# A nanobody against the bacteriophage lytic protein Rz1

The surface of Rz1 covered by this nanobody had two parts. One was a long helix in which an isoleucine and small residues lay among charged side chains. The other was a largely hydrophobic stretch running from a short helix into a proline-containing loop. All structures and binding effects described here were calculated, and none was measured.

Target sequence: MLLSGCSTKTETEYHLPPSIYLIPCPQTAFSGSTYGEAIIYLRVVQKEREICAGRLSGVIEWSKSNGNAL

Starting nanobody: QVQLQESGGGLVQAGGSLRLSCAASGRTDDIFAMGWFRQAPGKEREFVAAITIILGNTNYADSVKGRFTISRDNAKNTVYLQMNSLKPEDTAVYYCAAESPSPGSPPIYYWGQGTQVTVSS

Computed backbone of the complex, before any changes:
Amino acid sequence: MLLSGCSTKTETEYHLPPSIYLIPCPQTAFSGSTYGEAIIYLRVVQKEREICAGRLSGVIEWSKSNGNAL
Amino acid sequence: QVQLQESGGGLVQAGGSLRLSCAASGRTDDIFAMGWFRQAPGKEREFVAAITIILGNTNYADSVKGRFTISRDNAKNTVYLQMNSLKPEDTAVYYCAAESPSPGSPPIYYWGQGTQVTVSS
């Protein structure tokens, strides 16, 4: 019930995933011009992708624990 | 294994400022991001701010944007949270967190012991 005083949050989204997984994923753009800069950039974006996929995995695992299949 | 040590908590009047520090030690080379969470009595731990270690990208909870600033000193493996315009609502235990990737799994998170911040009206 959206009108309940006990549920005075803005919406009824009362069961959210842990907030640690909801931090926006970075998407760093390349701004360099050298081969060395491209290699550094590659390693940065590989880590960004790993973290983002990991956060999504956390949300998926959370969803299975809180999921209800009818 | 990563250890985190917070410092800088305390009692401050509303409108005041406080700076938290979190030093990381141990195997810190895989840390992707560090940040701060807080937990007030009877409430869930909530995100406050985070910074990525290599590029310094920052994220803030809406409730602290414009008042709190996260920064890093990579030479010291330390992050800072500058808290300005403090409100009684900011009263909580503040926890430092570090995030490392874990391929195929959710990230690994390391937590400090927490430091109390109390804002009196």

Residues are numbered sequentially along each chain, without an antibody numbering scheme. In the starting model, the binder's CDR1 and much of CDR3 lay against the long helix, while framework aromatics covered target Ile20 and Ile23. Each variant was built on and compared with the reference, meaning the best design up to that point.

## The rim of CDR3

Ser100→Leu with Ser102→Asn, both in CDR3, was computed to be favorable and became the reference. Leu100 only grazed target Ile51, as the serine had, and position 102 made no lasting contact in either form. The contacts did not explain the gain, and neither mutation could be credited alone.

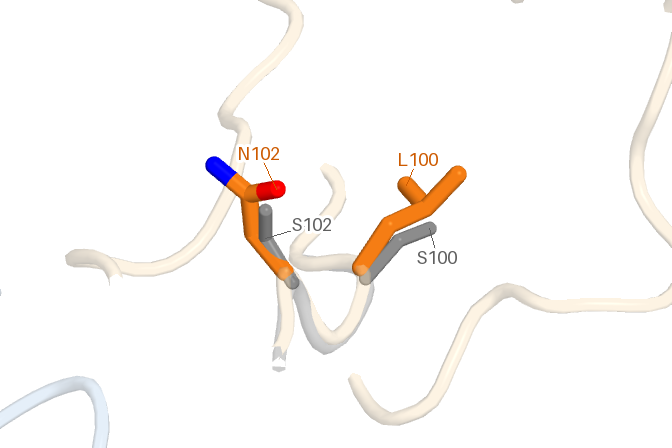
Ser100→Leu and Ser102→Asn, with no target residue near enough to draw; close-ups show old side chains in gray, new ones in orange and target residues in blue. Dashes in these pictures mark polar contacts in a single prediction; the text counts only contacts that most of the models share.

For Leu100→Phe with Ser105→Thr, also in CDR3, predicted binding was weaker, and the pair was dropped. Binder position 100 still just brushed target Ile51, and position 105 stayed at the fringe of target Gly54 and Ser57. The larger side chains added no contact, and the cause of the loss was unclear.

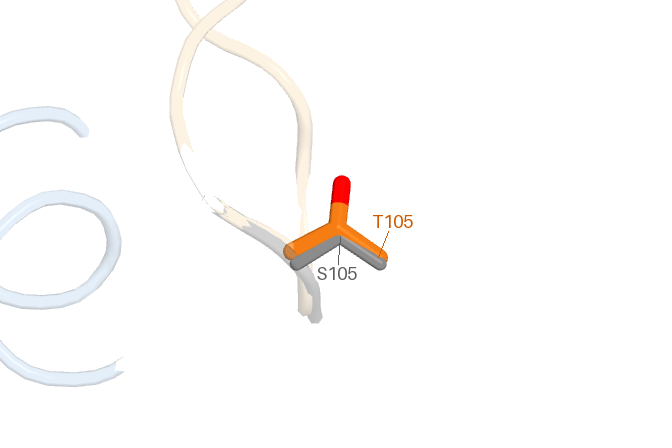
Ser105→Thr, with no target residue close enough to appear.

## Contacts with the proline loop and the long helix

Phe32→Trp in CDR1 with Asn59→Leu in CDR2 was predicted to diminish binding sharply and was set aside. Binder Phe32 had nestled among target Pro26, Lys47, Glu48 and Ile51, and Asn59 had rested on target Ile23 and Pro24. The variant could not be placed reliably on the target, so the effects of the larger ring and the lost polar amide could not be separated.

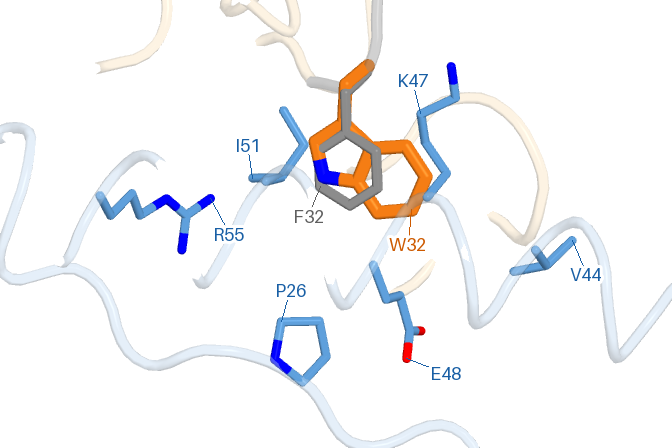
Phe32→Trp, shown with target Pro26, Lys47, Glu48 and Ile51.

The predicted effect of Asn59→Ile with the CDR3 mutation Pro101→Tyr was strongly negative, and the reference stood. Binder Pro101 had sat against target Glu50 and Ile51, while Asn59 had met the target's loop. No dependable binding geometry emerged. Tyrosine may have been too bulky for the proline's place, although Ile59 could also have been responsible.

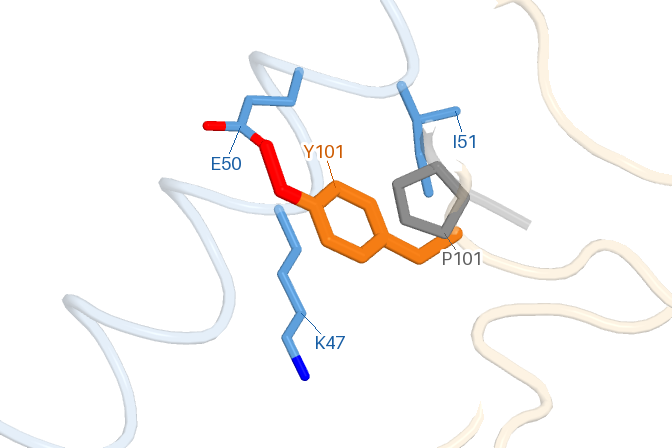
Pro101→Tyr beside target Lys47, Glu50 and Ile51.

Phe32→Val alone was computed to be highly unfavorable and was not kept. Valine still touched target Lys47 and Ile51 but no longer reached Pro26 or Glu48, and binder Pro101 lost target Ile51. New contacts from binder Phe37, Ala50 and Ile54, to target Ser19, Ile23 and Lys47 respectively, did not compensate. The phenyl ring probably bridged the target's loop and helix in a way that the short valine could not.

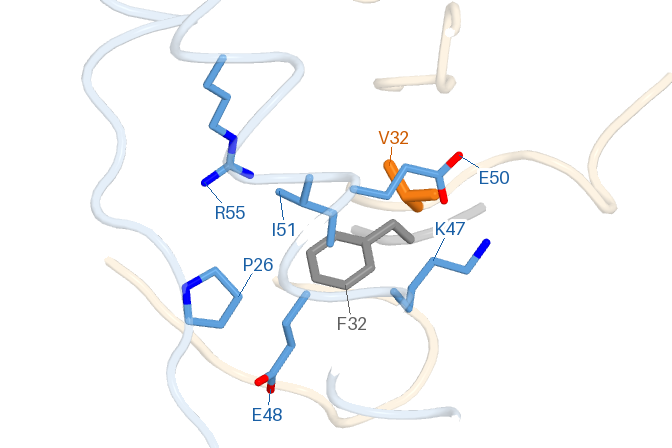
Phe32→Val among target Pro26, Lys47, Glu48 and Ile51.

Ile54→Met in CDR2 with Pro101→Thr left predicted binding essentially unchanged, so the reference was retained. Methionine settled against target Val44, which isoleucine had only skimmed, while threonine kept target Ile51 and lost Glu50. A gain and a loss may have cancelled, or both mutations may have mattered little.

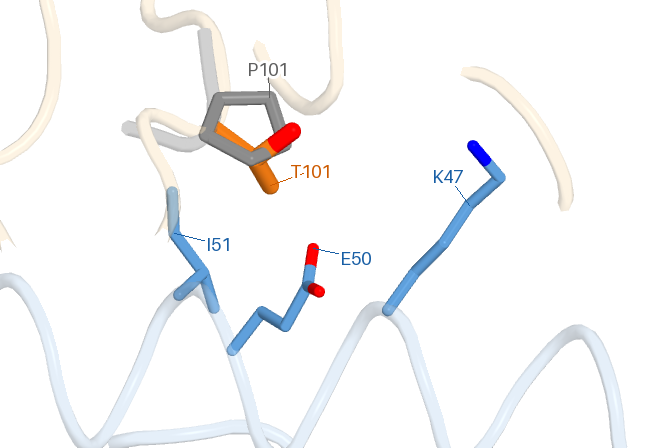
Pro101→Thr next to target Lys47, Glu50 and Ile51.

## The patch around target Ile20

Ala50→Trp in CDR2 was predicted to boost binding and was carried into the reference. Alanine had made no persistent contact, whereas tryptophan lay against target Ile20 and Ile23. Its broad ring plausibly filled unused space and shielded these hydrophobic side chains from water.

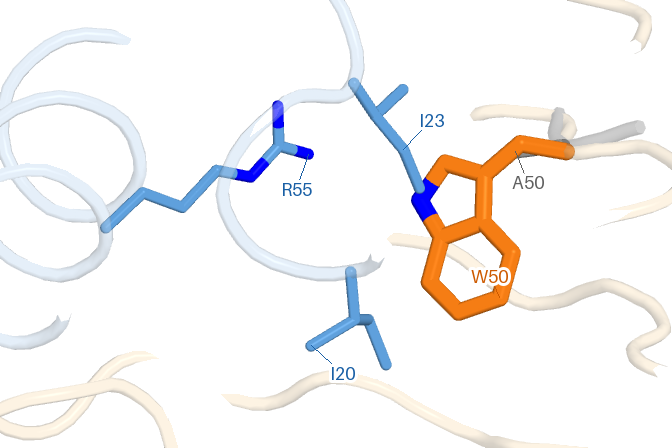
Ala50→Trp with target Ile20, Ile23 and Arg55.

With Tyr109→Glu in CDR3, predicted binding was much weaker, and the mutation was discarded. Tyrosine had covered target Ile20 and Tyr21. Glutamate reached only Ile20, and binder framework residue Trp111 lost its own contact with that isoleucine. Replacing a ring with a carboxylate likely both shrank the nonpolar interface and put a charge in an unsuitable setting.

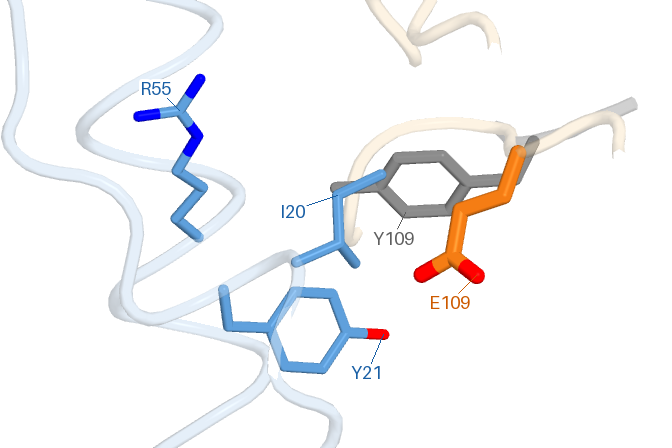
Tyr109→Glu near target Ile20, Tyr21 and Arg55.

## CDR3 along the long helix

Glu99→Trp with Pro107→Leu, both in CDR3, had a large negative predicted effect and was not adopted. Binder Glu99 had touched target Ile51 and formed a salt bridge with target Arg55, while Pro107 had fitted against target Ile51, Gly54 and Arg55. The variant's placement was uncertain. It removed both a charge partner and a ring that restrains the backbone, and either loss could have mattered.

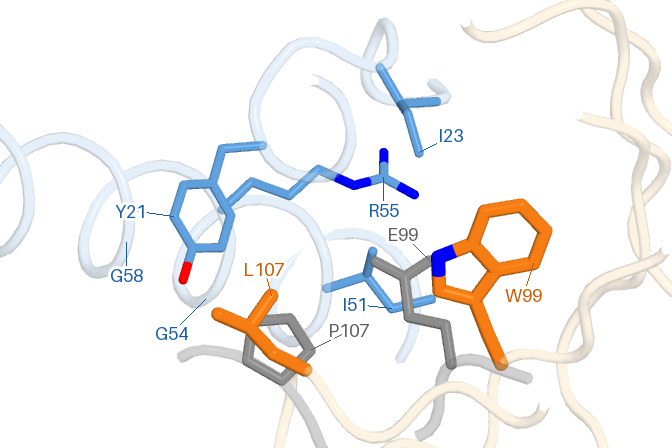
Pro107→Leu and Glu99→Trp, with target Ile51, Gly54 and Arg55 among the residues drawn.

Pro101→Trp was predicted to diminish binding greatly, and proline stayed. Tryptophan still contacted target Glu50 and Ile51, but binder Pro106 lost target Tyr21. The bulky ring may have shifted CDR3, an inference that fitted the poor showing of the Tyr101 variant and the tolerance of the smaller Thr101.

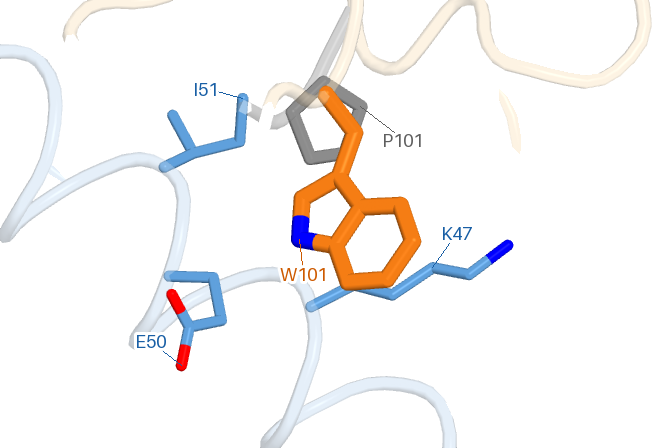
Pro101→Trp alongside target Lys47, Glu50 and Ile51.

Ser105→Gly was computed to be about neutral and was not taken forward. Like serine, glycine made only glancing contact with target Gly54 and Ser57, suggesting that the hydroxyl contributed little.

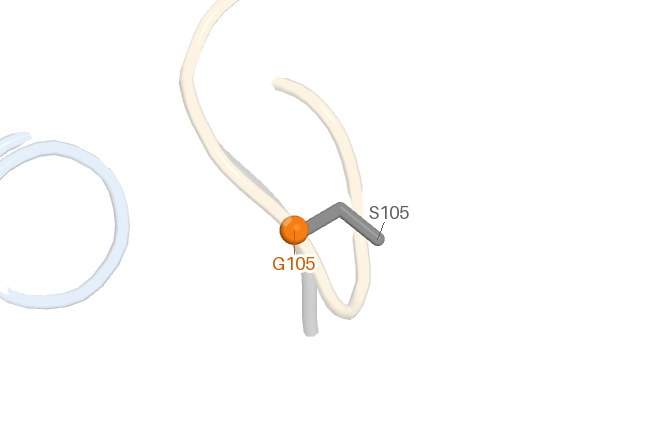
Ser105→Gly, with no target residue within drawing range.

Predicted binding was far weaker for Asn59→Phe with Glu99→Arg, which was rejected. The model gave no trustworthy arrangement in which to follow the former contacts with the target's loop and helix. Arginine put a positive charge where glutamate had paired with target Arg55, so repulsion was plausible, but the share due to Phe59 was unknown.

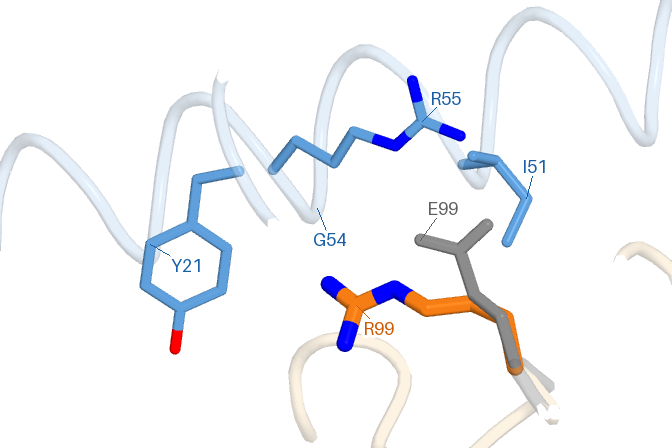
Glu99→Arg, with the variant overlaid on the earlier design's pose, near target Tyr21, Ile51, Gly54 and Arg55.

Glu99→Leu by itself was computed to be very unfavorable and was dropped. The complex was no longer modelled with confidence. Leucine could in principle suit target Ile51 but could not pair with target Arg55, which pointed to a need for the binder's carboxylate.

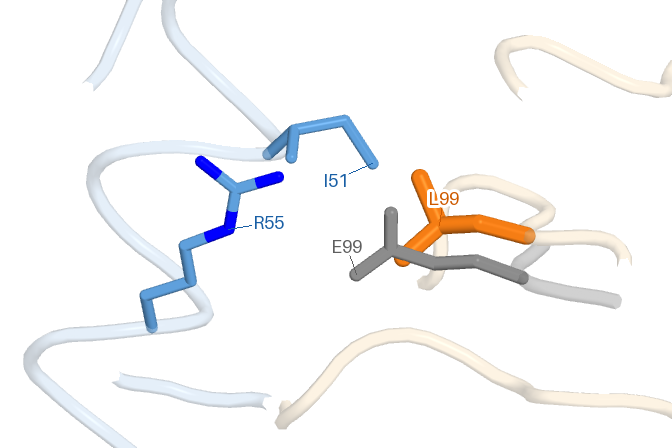
Glu99→Leu facing target Ile51 and Arg55.

The predicted effect of Glu99→Phe was also strongly negative, leaving the reference unchanged. Again no well-defined complex resulted. More nonpolar surface near target Ile51 apparently could not replace the salt bridge.

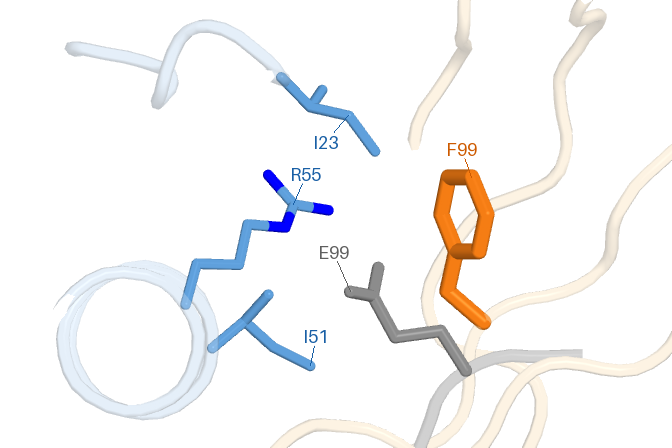
Glu99→Phe with target Ile23, Ile51 and Arg55.

Glu99→Leu with Leu100→Tyr gave much weaker predicted binding and was abandoned. Binder Leu100 had been only marginally in touch with target Ile51, and this variant could not be positioned reliably. Since Leu99 had caused a large loss alone, the result showed only that Tyr100 did not rescue it.

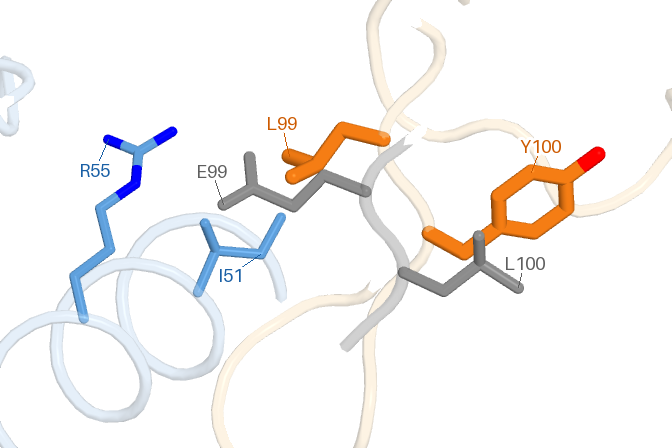
Glu99→Leu and Leu100→Tyr near target Ile51 and Arg55.

## CDR2 and CDR3 across both target segments

Leu55→Gly in CDR2 with Pro103→Arg in CDR3 had a positive predicted effect and became the reference. Glycine gave up the leucine's contacts with target Thr28 and Val44, while binder Thr52 and Asn57 came to rest on target Pro26. Position 103, previously just within reach of target Glu50, now made a backbone hydrogen bond to it, and binder Gly104 made another to target Ser57. Both loops may have gained the freedom to settle more closely, though neither mutation was tested alone.

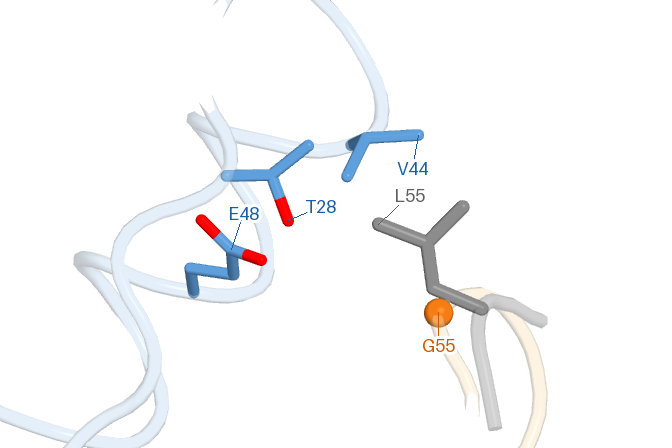
Leu55→Gly with target Thr28, Val44 and Glu48.

Asn59→Tyr with Glu99→Asp was predicted to diminish binding substantially and was not kept. Aspartate preserved the contact with target Ile51 and the salt bridge to target Arg55. Tyrosine retained target Pro24 but exchanged Ile23 for Pro26, and binder Trp50 lost target Ile20. Binder Phe37 gained target Ser19, and binder Tyr109 gained a hydrogen bond to the backbone of target Ile20, without offsetting the loss. Either the larger ring or the shorter acid may have disturbed the fit, so keeping the salt bridge was not sufficient.

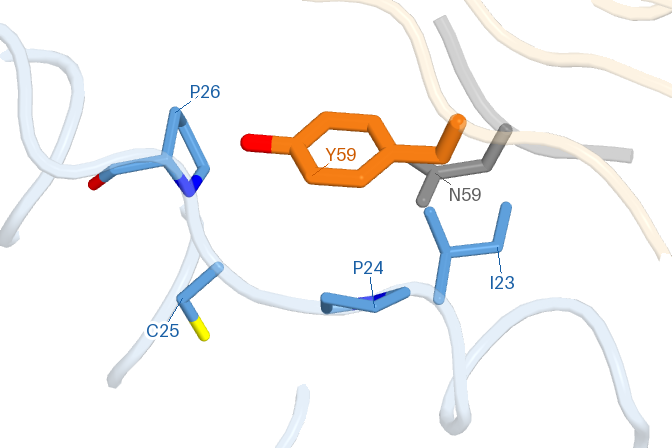
Asn59→Tyr against target Ile23, Pro24, Cys25 and Pro26.

## The resulting interface

The best design carried Ala50→Trp, Leu55→Gly, Ser100→Leu, Ser102→Asn and Pro103→Arg. Its predicted binding was much stronger than that of the starting nanobody, and its interface was modelled with confidence.

Final nanobody: QVQLQESGGGLVQAGGSLRLSCAASGRTDDIFAMGWFRQAPGKEREFVAWITIIGGNTNYADSVKGRFTISRDNAKNTVYLQMNSLKPEDTAVYYCAAELPNRGSPPIYYWGQGTQVTVSS

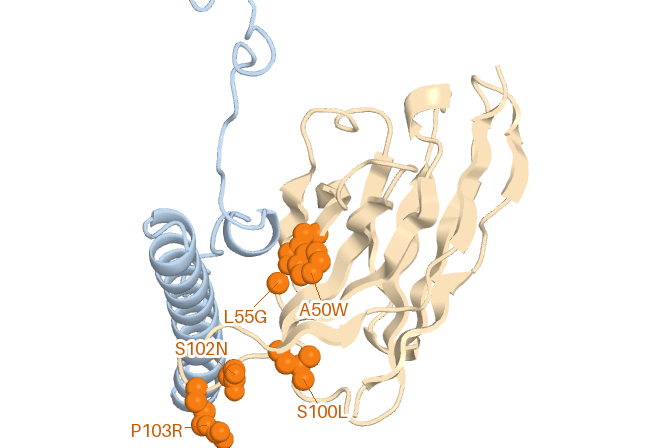
The whole final complex, with the target in pale blue, the binder in pale orange and side chains that differ from the start as orange spheres.

On the target's hydrophobic stretch, the predictions favored aromatic cover of Ile20, Tyr21 and Ile23, supplied by binder Trp50 and Tyr109 alongside framework Phe37, Phe47 and Trp111. Between the target's loop and long helix, they favored phenylalanine at binder position 32. Along that helix, they favored binder Glu99 opposite target Arg55 and a compact residue at binder position 101. Binder Pro106 and Pro107 also lay against the helix but were never changed alone. Gly55 with Arg103 was favored as a pair, accompanied by backbone hydrogen bonds to the helix.

The predictions argued against removing the negative charge at binder position 99, shrinking Phe32 to valine, placing a large aromatic at 101 or putting an acid at 109. Every variant that replaced Asn59 with a larger or more hydrophobic residue also fared poorly, but each carried a second mutation, so asparagine remained the cautious choice there rather than an established requirement.